Substitutions in an antibody Fv designed against NifT

The target was nitrogen fixation protein NifT: MKVMIRRNAAGELSAYVPKKDLEEPIVSQEKPEMWGGTVTLANGWQLVLPEMAEGTTLPITVDARKLAGSDD

The starting Fv, numbered sequentially along each chain, was: VH: EVQLVESGGGLVQPGRSLRLSCTASGFTSNSGSTDWVRQAPGKGLEWVAEIAKMYPGYHTEYAESVKGRFTISRDDSKSIVYLQMNSLRTEDTALYYCTREYYDDDDSDEYDYKRVWGKGTTVTVSS VL: DIQMTQSPSSVSASVGDRVTITCRASQSVYNMLNWYQQKPGKAPKLLIYKADSLESGVPSRFSGSGSGTDFTLTISSLQPEDFASYFCQQDTNYPWTFGGGTKVEME

Predicted structure:
Amino acid sequence: MKVMIRRNAAGELSAYVPKKDLEEPIVSQEKPEMWGGTVTLANGWQLVLPEMAEGTTLPITVDARKLAGSDD
Amino acid sequence: EVQLVESGGGLVQPGRSLRLSCTASGFTSNSGSTDWVRQAPGKGLEWVAEIAKMYPGYHTEYAESVKGRFTISRDDSKSIVYLQMNSLRTEDTALYYCTREYYDDDDSDEYDYKRVWGKGTTVTVSS
Amino acid sequence: DIQMTQSPSSVSASVGDRVTITCRASQSVYNMLNWYQQKPGKAPKLLIYKADSLESGVPSRFSGSGSGTDFTLTISSLQPEDFASYFCQQDTNYPWTFGGGTKVEME
């Protein structure tokens, strides 16, 4: 799924999903740097983010995998 | 079918302004980003600006060469994206395309998308 | 900015030839690499997105491969309508950047 990781207007880390026209804050992270791990969005979605180079700057577009059943 | 139509190009002197319009039709939603990409005569493609959703407003990004001079905006009620070009320079001379990503099936979680381009509008900046 | 270096800048080929075009990024763009075709006087047309995904309606003779910094567009058997310019483009980070293009010409 195409996802842009960025800061929203309030300065919070967020995921924007162009296909869904949806932006949700990231409310928890499996890894401190988020990359290569799972993040949880405010709407309950869980996204597996790809591994990225250290010092990756935002905004950035990635291919993330949505975990099944995370949108209940 | 989806379509983009650019307008507002022309011949202007350096230091003047133009406003380009990108009119969208046939889209079922306002999802995705819209970009301006330019191509100087006999040259490659250069990304200029992007506008996308950033709730509750819009996110904008600019190429360094146009930052502070160009402003991208959109009016979803009219399905138009604008590029306001101020302080034009001869190096801004190009064919300006608008381009937009779109999706036929927003229920799928797949990374898939389509992209449509307009035919472009010519901007010539010359003394 | 991520620079995209494309090679060759031109290739002379005949119908039926296999044509290979390469694109190198100055830093990793992961799989966020697109390929476009552009004919004279026409807008670019998206062929490949996400490095190897064929856009709807694009003939299967077109294929993409690679990840990270090194990418390839292949035309397995060149057709008359394939004489055009081809560009790679990354969309992982702003600014979006394009390769300088490859012109595929009739020999």

All structures and outcomes here came from computational prediction, not measurement.

1. The first mutant combined VH K53R, E101W and D109M with VL Y30W, and there was reason to expect weaker binding than the start. VH R53 gained a salt bridge to target D21, but those from VH 101 to target K2 and from VH 109 to target K20 and K66 disappeared. VL W30 still lay against target M52, without the tyrosine's hydrogen bond to the target A53 backbone. No single substitution could be blamed, and the start remained the working design.

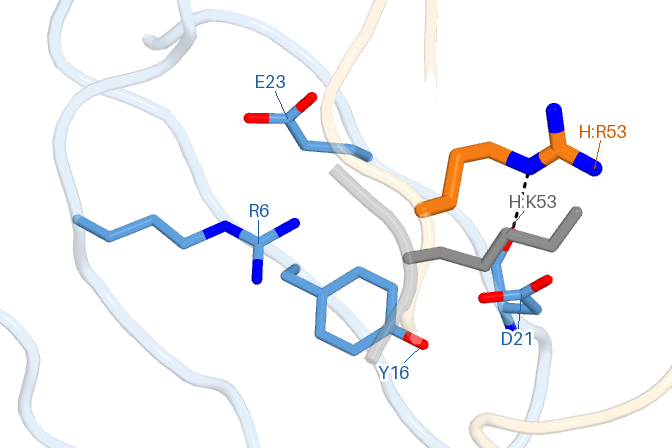
VH K53R beside target R6, Y16, D21 and E23, with the old side chain gray, the new one orange and target residues blue. Each close-up shows one of several predicted models, with close polar atoms joined by dashes; the text follows the consensus of the predictions, so the two can differ.

2. With VH A52K and K53N plus VL Y30L and K50R, predicted binding trailed the working design by a wide margin. Previously, VH K53 had touched target R6, Y16 and D21, VL Y30 had rested on target M52, and VL K50 had paired with target D63. The mutant could not be placed reliably, so there were no new contacts to explain the drop.

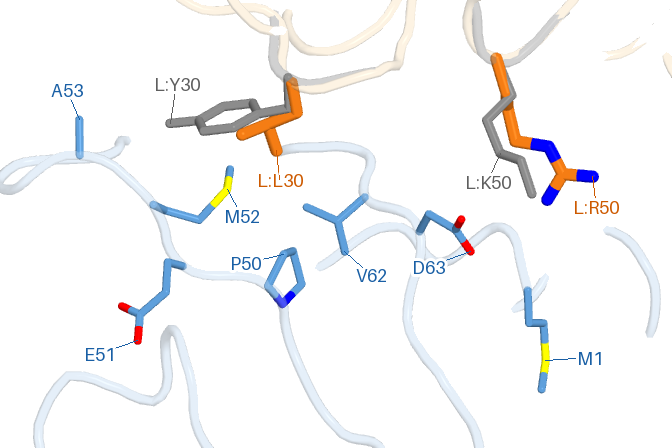
VL Y30L and K50R, overlaid on the earlier pose near target M52, A53 and D63.

3. According to the prediction, VH E110Q with VL M32T, D91S and T92N made the Fv far worse at holding NifT. VL M32 had covered target T61 and V62, while VL T92 had shared a backbone hydrogen bond with that T61. A short polar replacement for methionine may have left this strand less well covered, but with four substitutions and no trustworthy pose, that was conjecture.

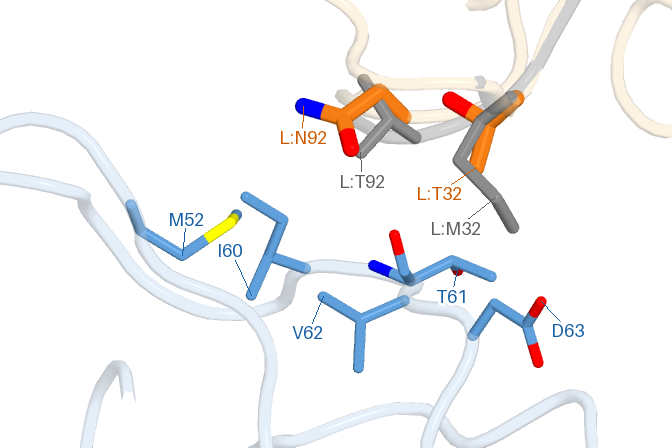
VL T92N and M32T, overlaid on the earlier pose near target I60, T61 and V62.

4. Predicted affinity after VL K50N was essentially unchanged. The lysine's salt bridge to target D63 became a hydrogen bond, and VL N31 added another to the same aspartate. Two neutral donors may have made up for the lost charge here. The working design kept lysine.

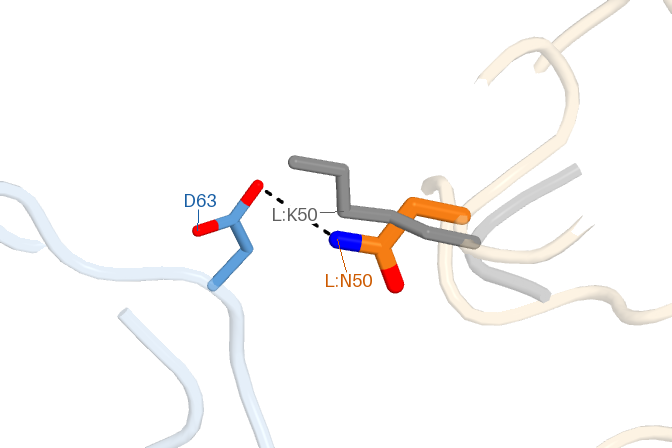
VL K50N beside target D63.

5. With VH Y55K, the Fv was predicted to rank above the working design as a binder. Tyrosine had lain along target D21, L22 and E23, hydrogen bonding to D21. Lysine kept the backbone-mediated bonds to target D21 and E23 and added a salt bridge to D21, suggesting that a positive charge suited this acidic stretch. The substitution was carried forward.

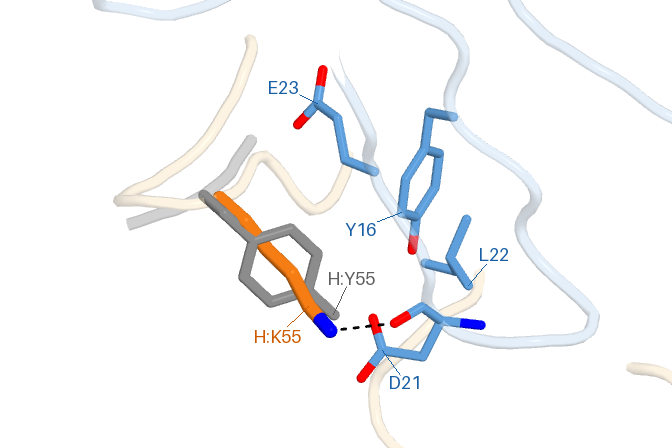
VH Y55K beside target Y16, D21, L22 and E23.

6. With VH H59Y, the modelled hold on the target tightened. Histidine had only grazed target R6 and P59, whereas tyrosine settled against both, plausibly because its larger ring reached farther. VH K55 also picked up a salt bridge to target E24. This mutant became the working design.

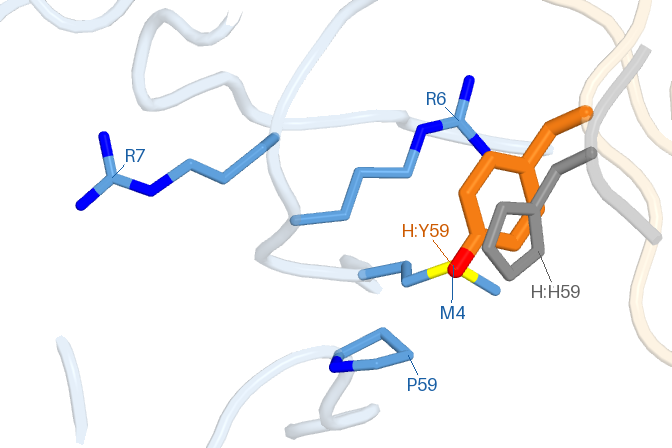
VH H59Y beside target M4, R6 and P59.

7. VH K114S was expected to make binding neither stronger nor weaker. Neither residue made a lasting contact with NifT, which fitted the result despite some reshuffling of polar contacts elsewhere. It was not kept.

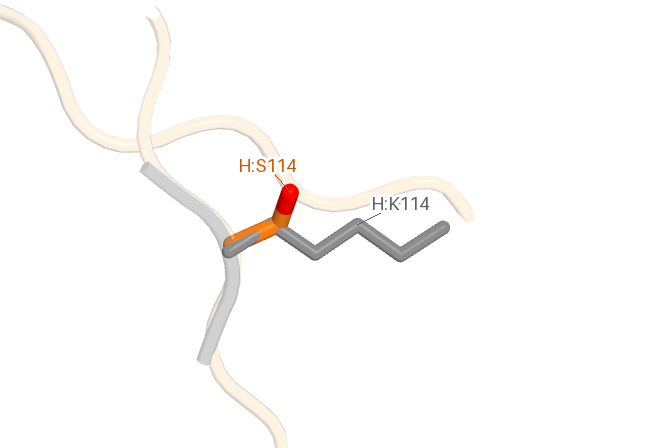
VH K114S, with no target residue close enough to draw.

8. Computed binding of the VH S31G mutant resembled that of the working design. Serine had leaned on target D21, while glycine merely brushed target Y16, P18 and D21. That small contact apparently mattered little, and serine stayed.

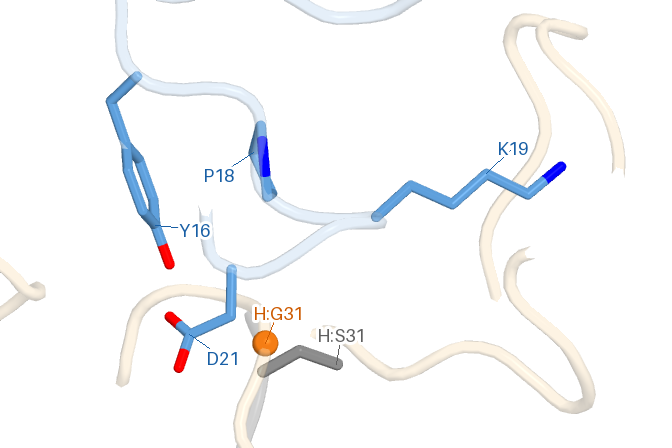
VH S31G near target Y16, P18, K19 and D21.

9. Together, VH S31A, Y58D, Y59H and Y113A made the Fv worse at holding the target, according to the prediction. VH H59 gave up the tyrosine's packing against target R6 and P59, and VH 31 moved from target D21 to K19. VH 113 lost a glancing contact with target K2, while VH 58 had no steady partner either way. Undoing the earlier gain at VH 59 may have contributed, but its effect was not isolated.

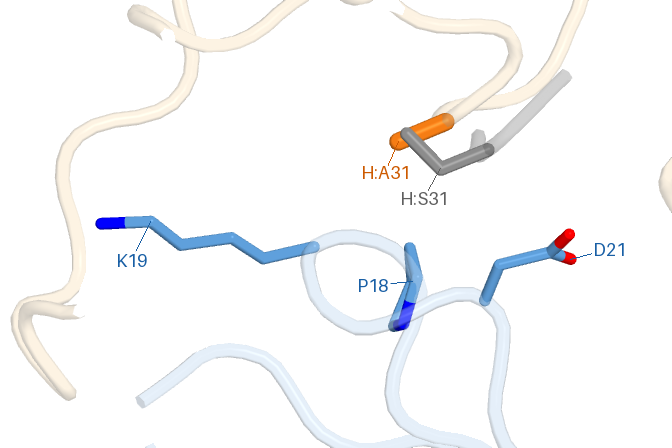
VH S31A near target P18, K19 and D21.

10. VL K50N came up again, now alongside VH K55 and Y59, and predicted affinity was reduced. The salt bridge to target D63 again became a hydrogen bond, but VL N31 gained no supporting bond this time. Contacts from VH G32 to target P18 and VH A52 to target Y16 also vanished. The cost of losing the lysine seemed to depend on the rest of the interface.

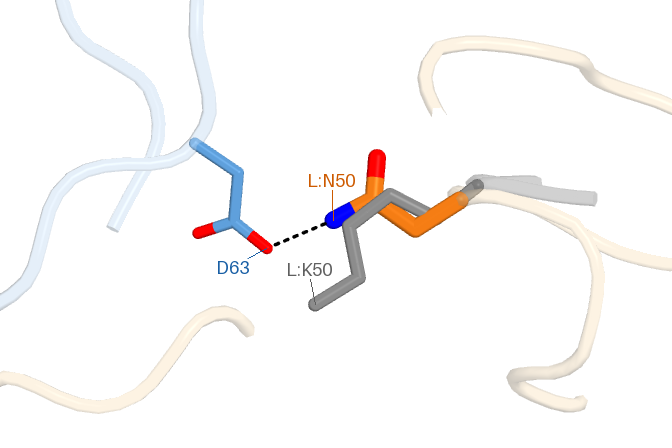
VL K50N next to target D63.

11. With VH E50R, P56M and Y103E plus VL Y30M, the Fv ranked far below the working design in predicted binding. The pose shifted: VH E103 kept target K19 but lost the ring's contact with target P18, and VL M30 no longer held target M52 or A53. VH M56 reached target M4 and R6, while VH 50 remained peripheral. Removing two aromatic contacts was a plausible cause, though not separable from the other changes.

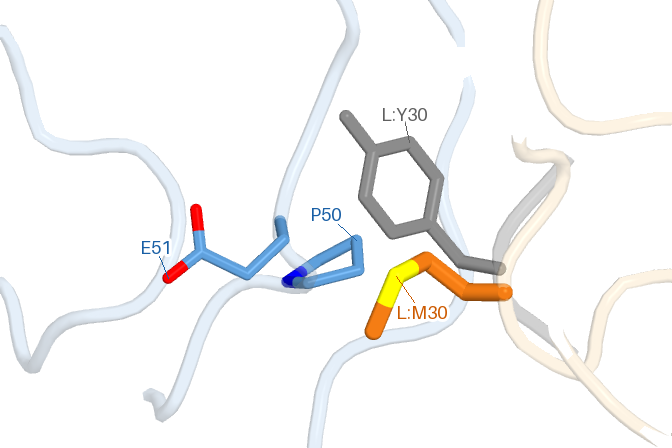
VL Y30M near target P50 and E51, with the old binder overlaid on the new pose.

12. With VH E101V, the predicted grip on NifT was about the same. Valine lost the salt bridge to target K2 but lay against target P18 and K19, and VH S33 gained contacts with target Y16 and P18. Packing may have offset the missing charge pair. Glutamate was retained.

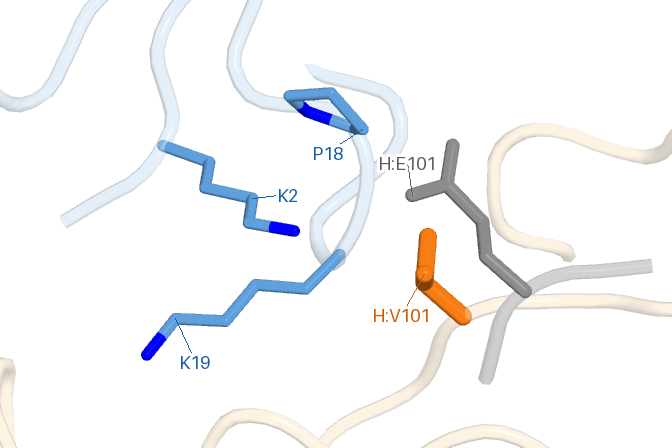
VH E101V beside target K2, P18 and K19.

13. VH S31A alone gave no reason to expect stronger or weaker binding. Alanine touched target D21 as serine had, so the hydroxyl looked dispensable, and this substitution by itself was unlikely to explain mutant 9. It was not adopted.

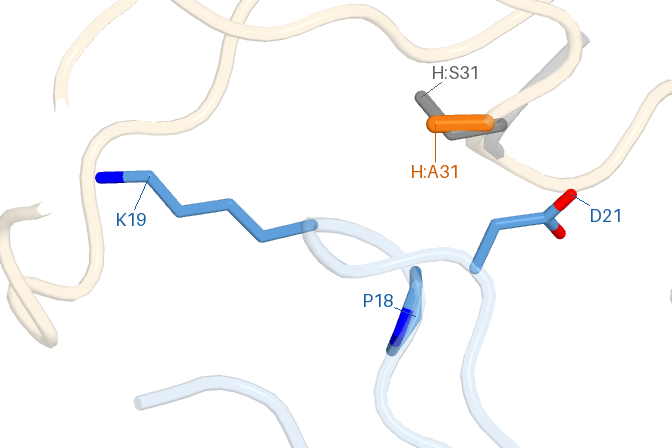
VH S31A beside target P18, K19 and D21.

14. With VH A52I and P56S plus VL N93Q and Y94F, predicted binding surpassed that of the working design. VH I52 added target M4 to the alanine's contact with target Y16. VH S56 hydrogen bonded to target E23 through both backbone and side chain, offering donors that proline lacks. The longer VL Q93 turned fleeting contacts into hydrogen bonds with target T57 and packing against target I60, while VL F94 preserved the ring's contacts with target M4 and P59. VH K53 lost its hold on target R6 and Y16. All four substitutions were carried forward, with the credit belonging to the set.

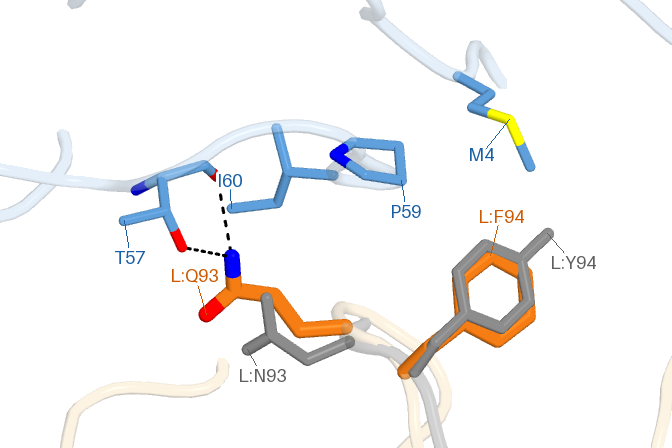
VL N93Q and Y94F beside target M4, T57, P59 and I60.

15. According to the prediction, VH D109Q made the Fv no better or worse at holding NifT. Aspartate had touched target M1 and formed salt bridges with target K20 and K66, whereas glutamine found no steady partner. The contacts did not explain this tolerance, although salt bridges exposed to water often contribute little. Aspartate stayed.

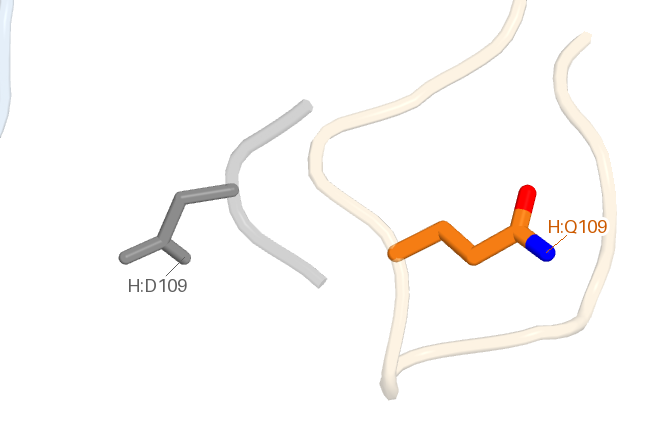
VH D109Q, with the old binder overlaid on the new pose and no target residue close enough to draw.

16. Computed affinity after the reversion VH Y59H was about unchanged. Tyrosine had by now been resting against target M4 and R6, and histidine kept only M4. The contacts added in mutant 14 may have made the larger ring less important. The working design kept tyrosine.

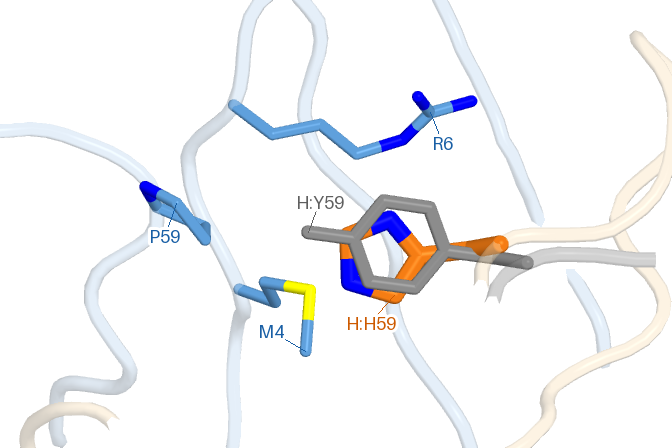
VH Y59H beside target M4, R6 and P59.

The best design overall was mutant 14, with a confidently modelled interface and predicted binding far better than the start. It carried VH A52I, Y55K, P56S and H59Y with VL N93Q and Y94F: VH: EVQLVESGGGLVQPGRSLRLSCTASGFTSNSGSTDWVRQAPGKGLEWVAEIIKMKSGYYTEYAESVKGRFTISRDDSKSIVYLQMNSLRTEDTALYYCTREYYDDDDSDEYDYKRVWGKGTTVTVSS VL: DIQMTQSPSSVSASVGDRVTITCRASQSVYNMLNWYQQKPGKAPKLLIYKADSLESGVPSRFSGSGSGTDFTLTISSLQPEDFASYFCQQDTQFPWTFGGGTKVEME

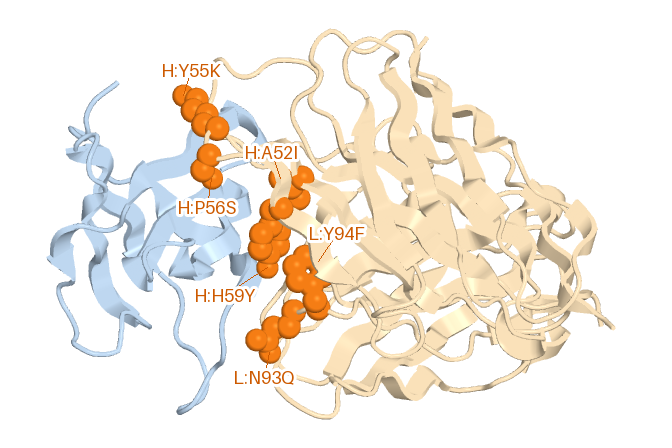
The whole final complex, with the target pale blue, the Fv pale orange and side chains that differ from the start as orange spheres.

Overall, the predictions favored hydrophobic and aromatic side chains over target M4, R6, Y16 and P59, supplied by VH I52, M54 and Y59 and VL F94. They favored hydrogen bonding partners nearby, with VH S56 at target E23 and VL Q93 at target T57, though these were only tested in a group. Lysine was preferred at VH 55, near acidic target D21, although it was no longer among the steady contacts in the final model. Lysine was also the safer choice at VL 50, opposite target D63.

The acidic VH CDR3 loop met target K2, K19, K20 and K66, yet the charge at either VH 101 or 109 could go without predicted cost, and VH 31 and 114 tolerated the small residues tried. The predictions argued against combinations that disturbed several established contacts at once, especially those replacing VL Y30 at target M52, VL M32 and T92 along target T61 and V62, or VH Y103 at target P18 and K19.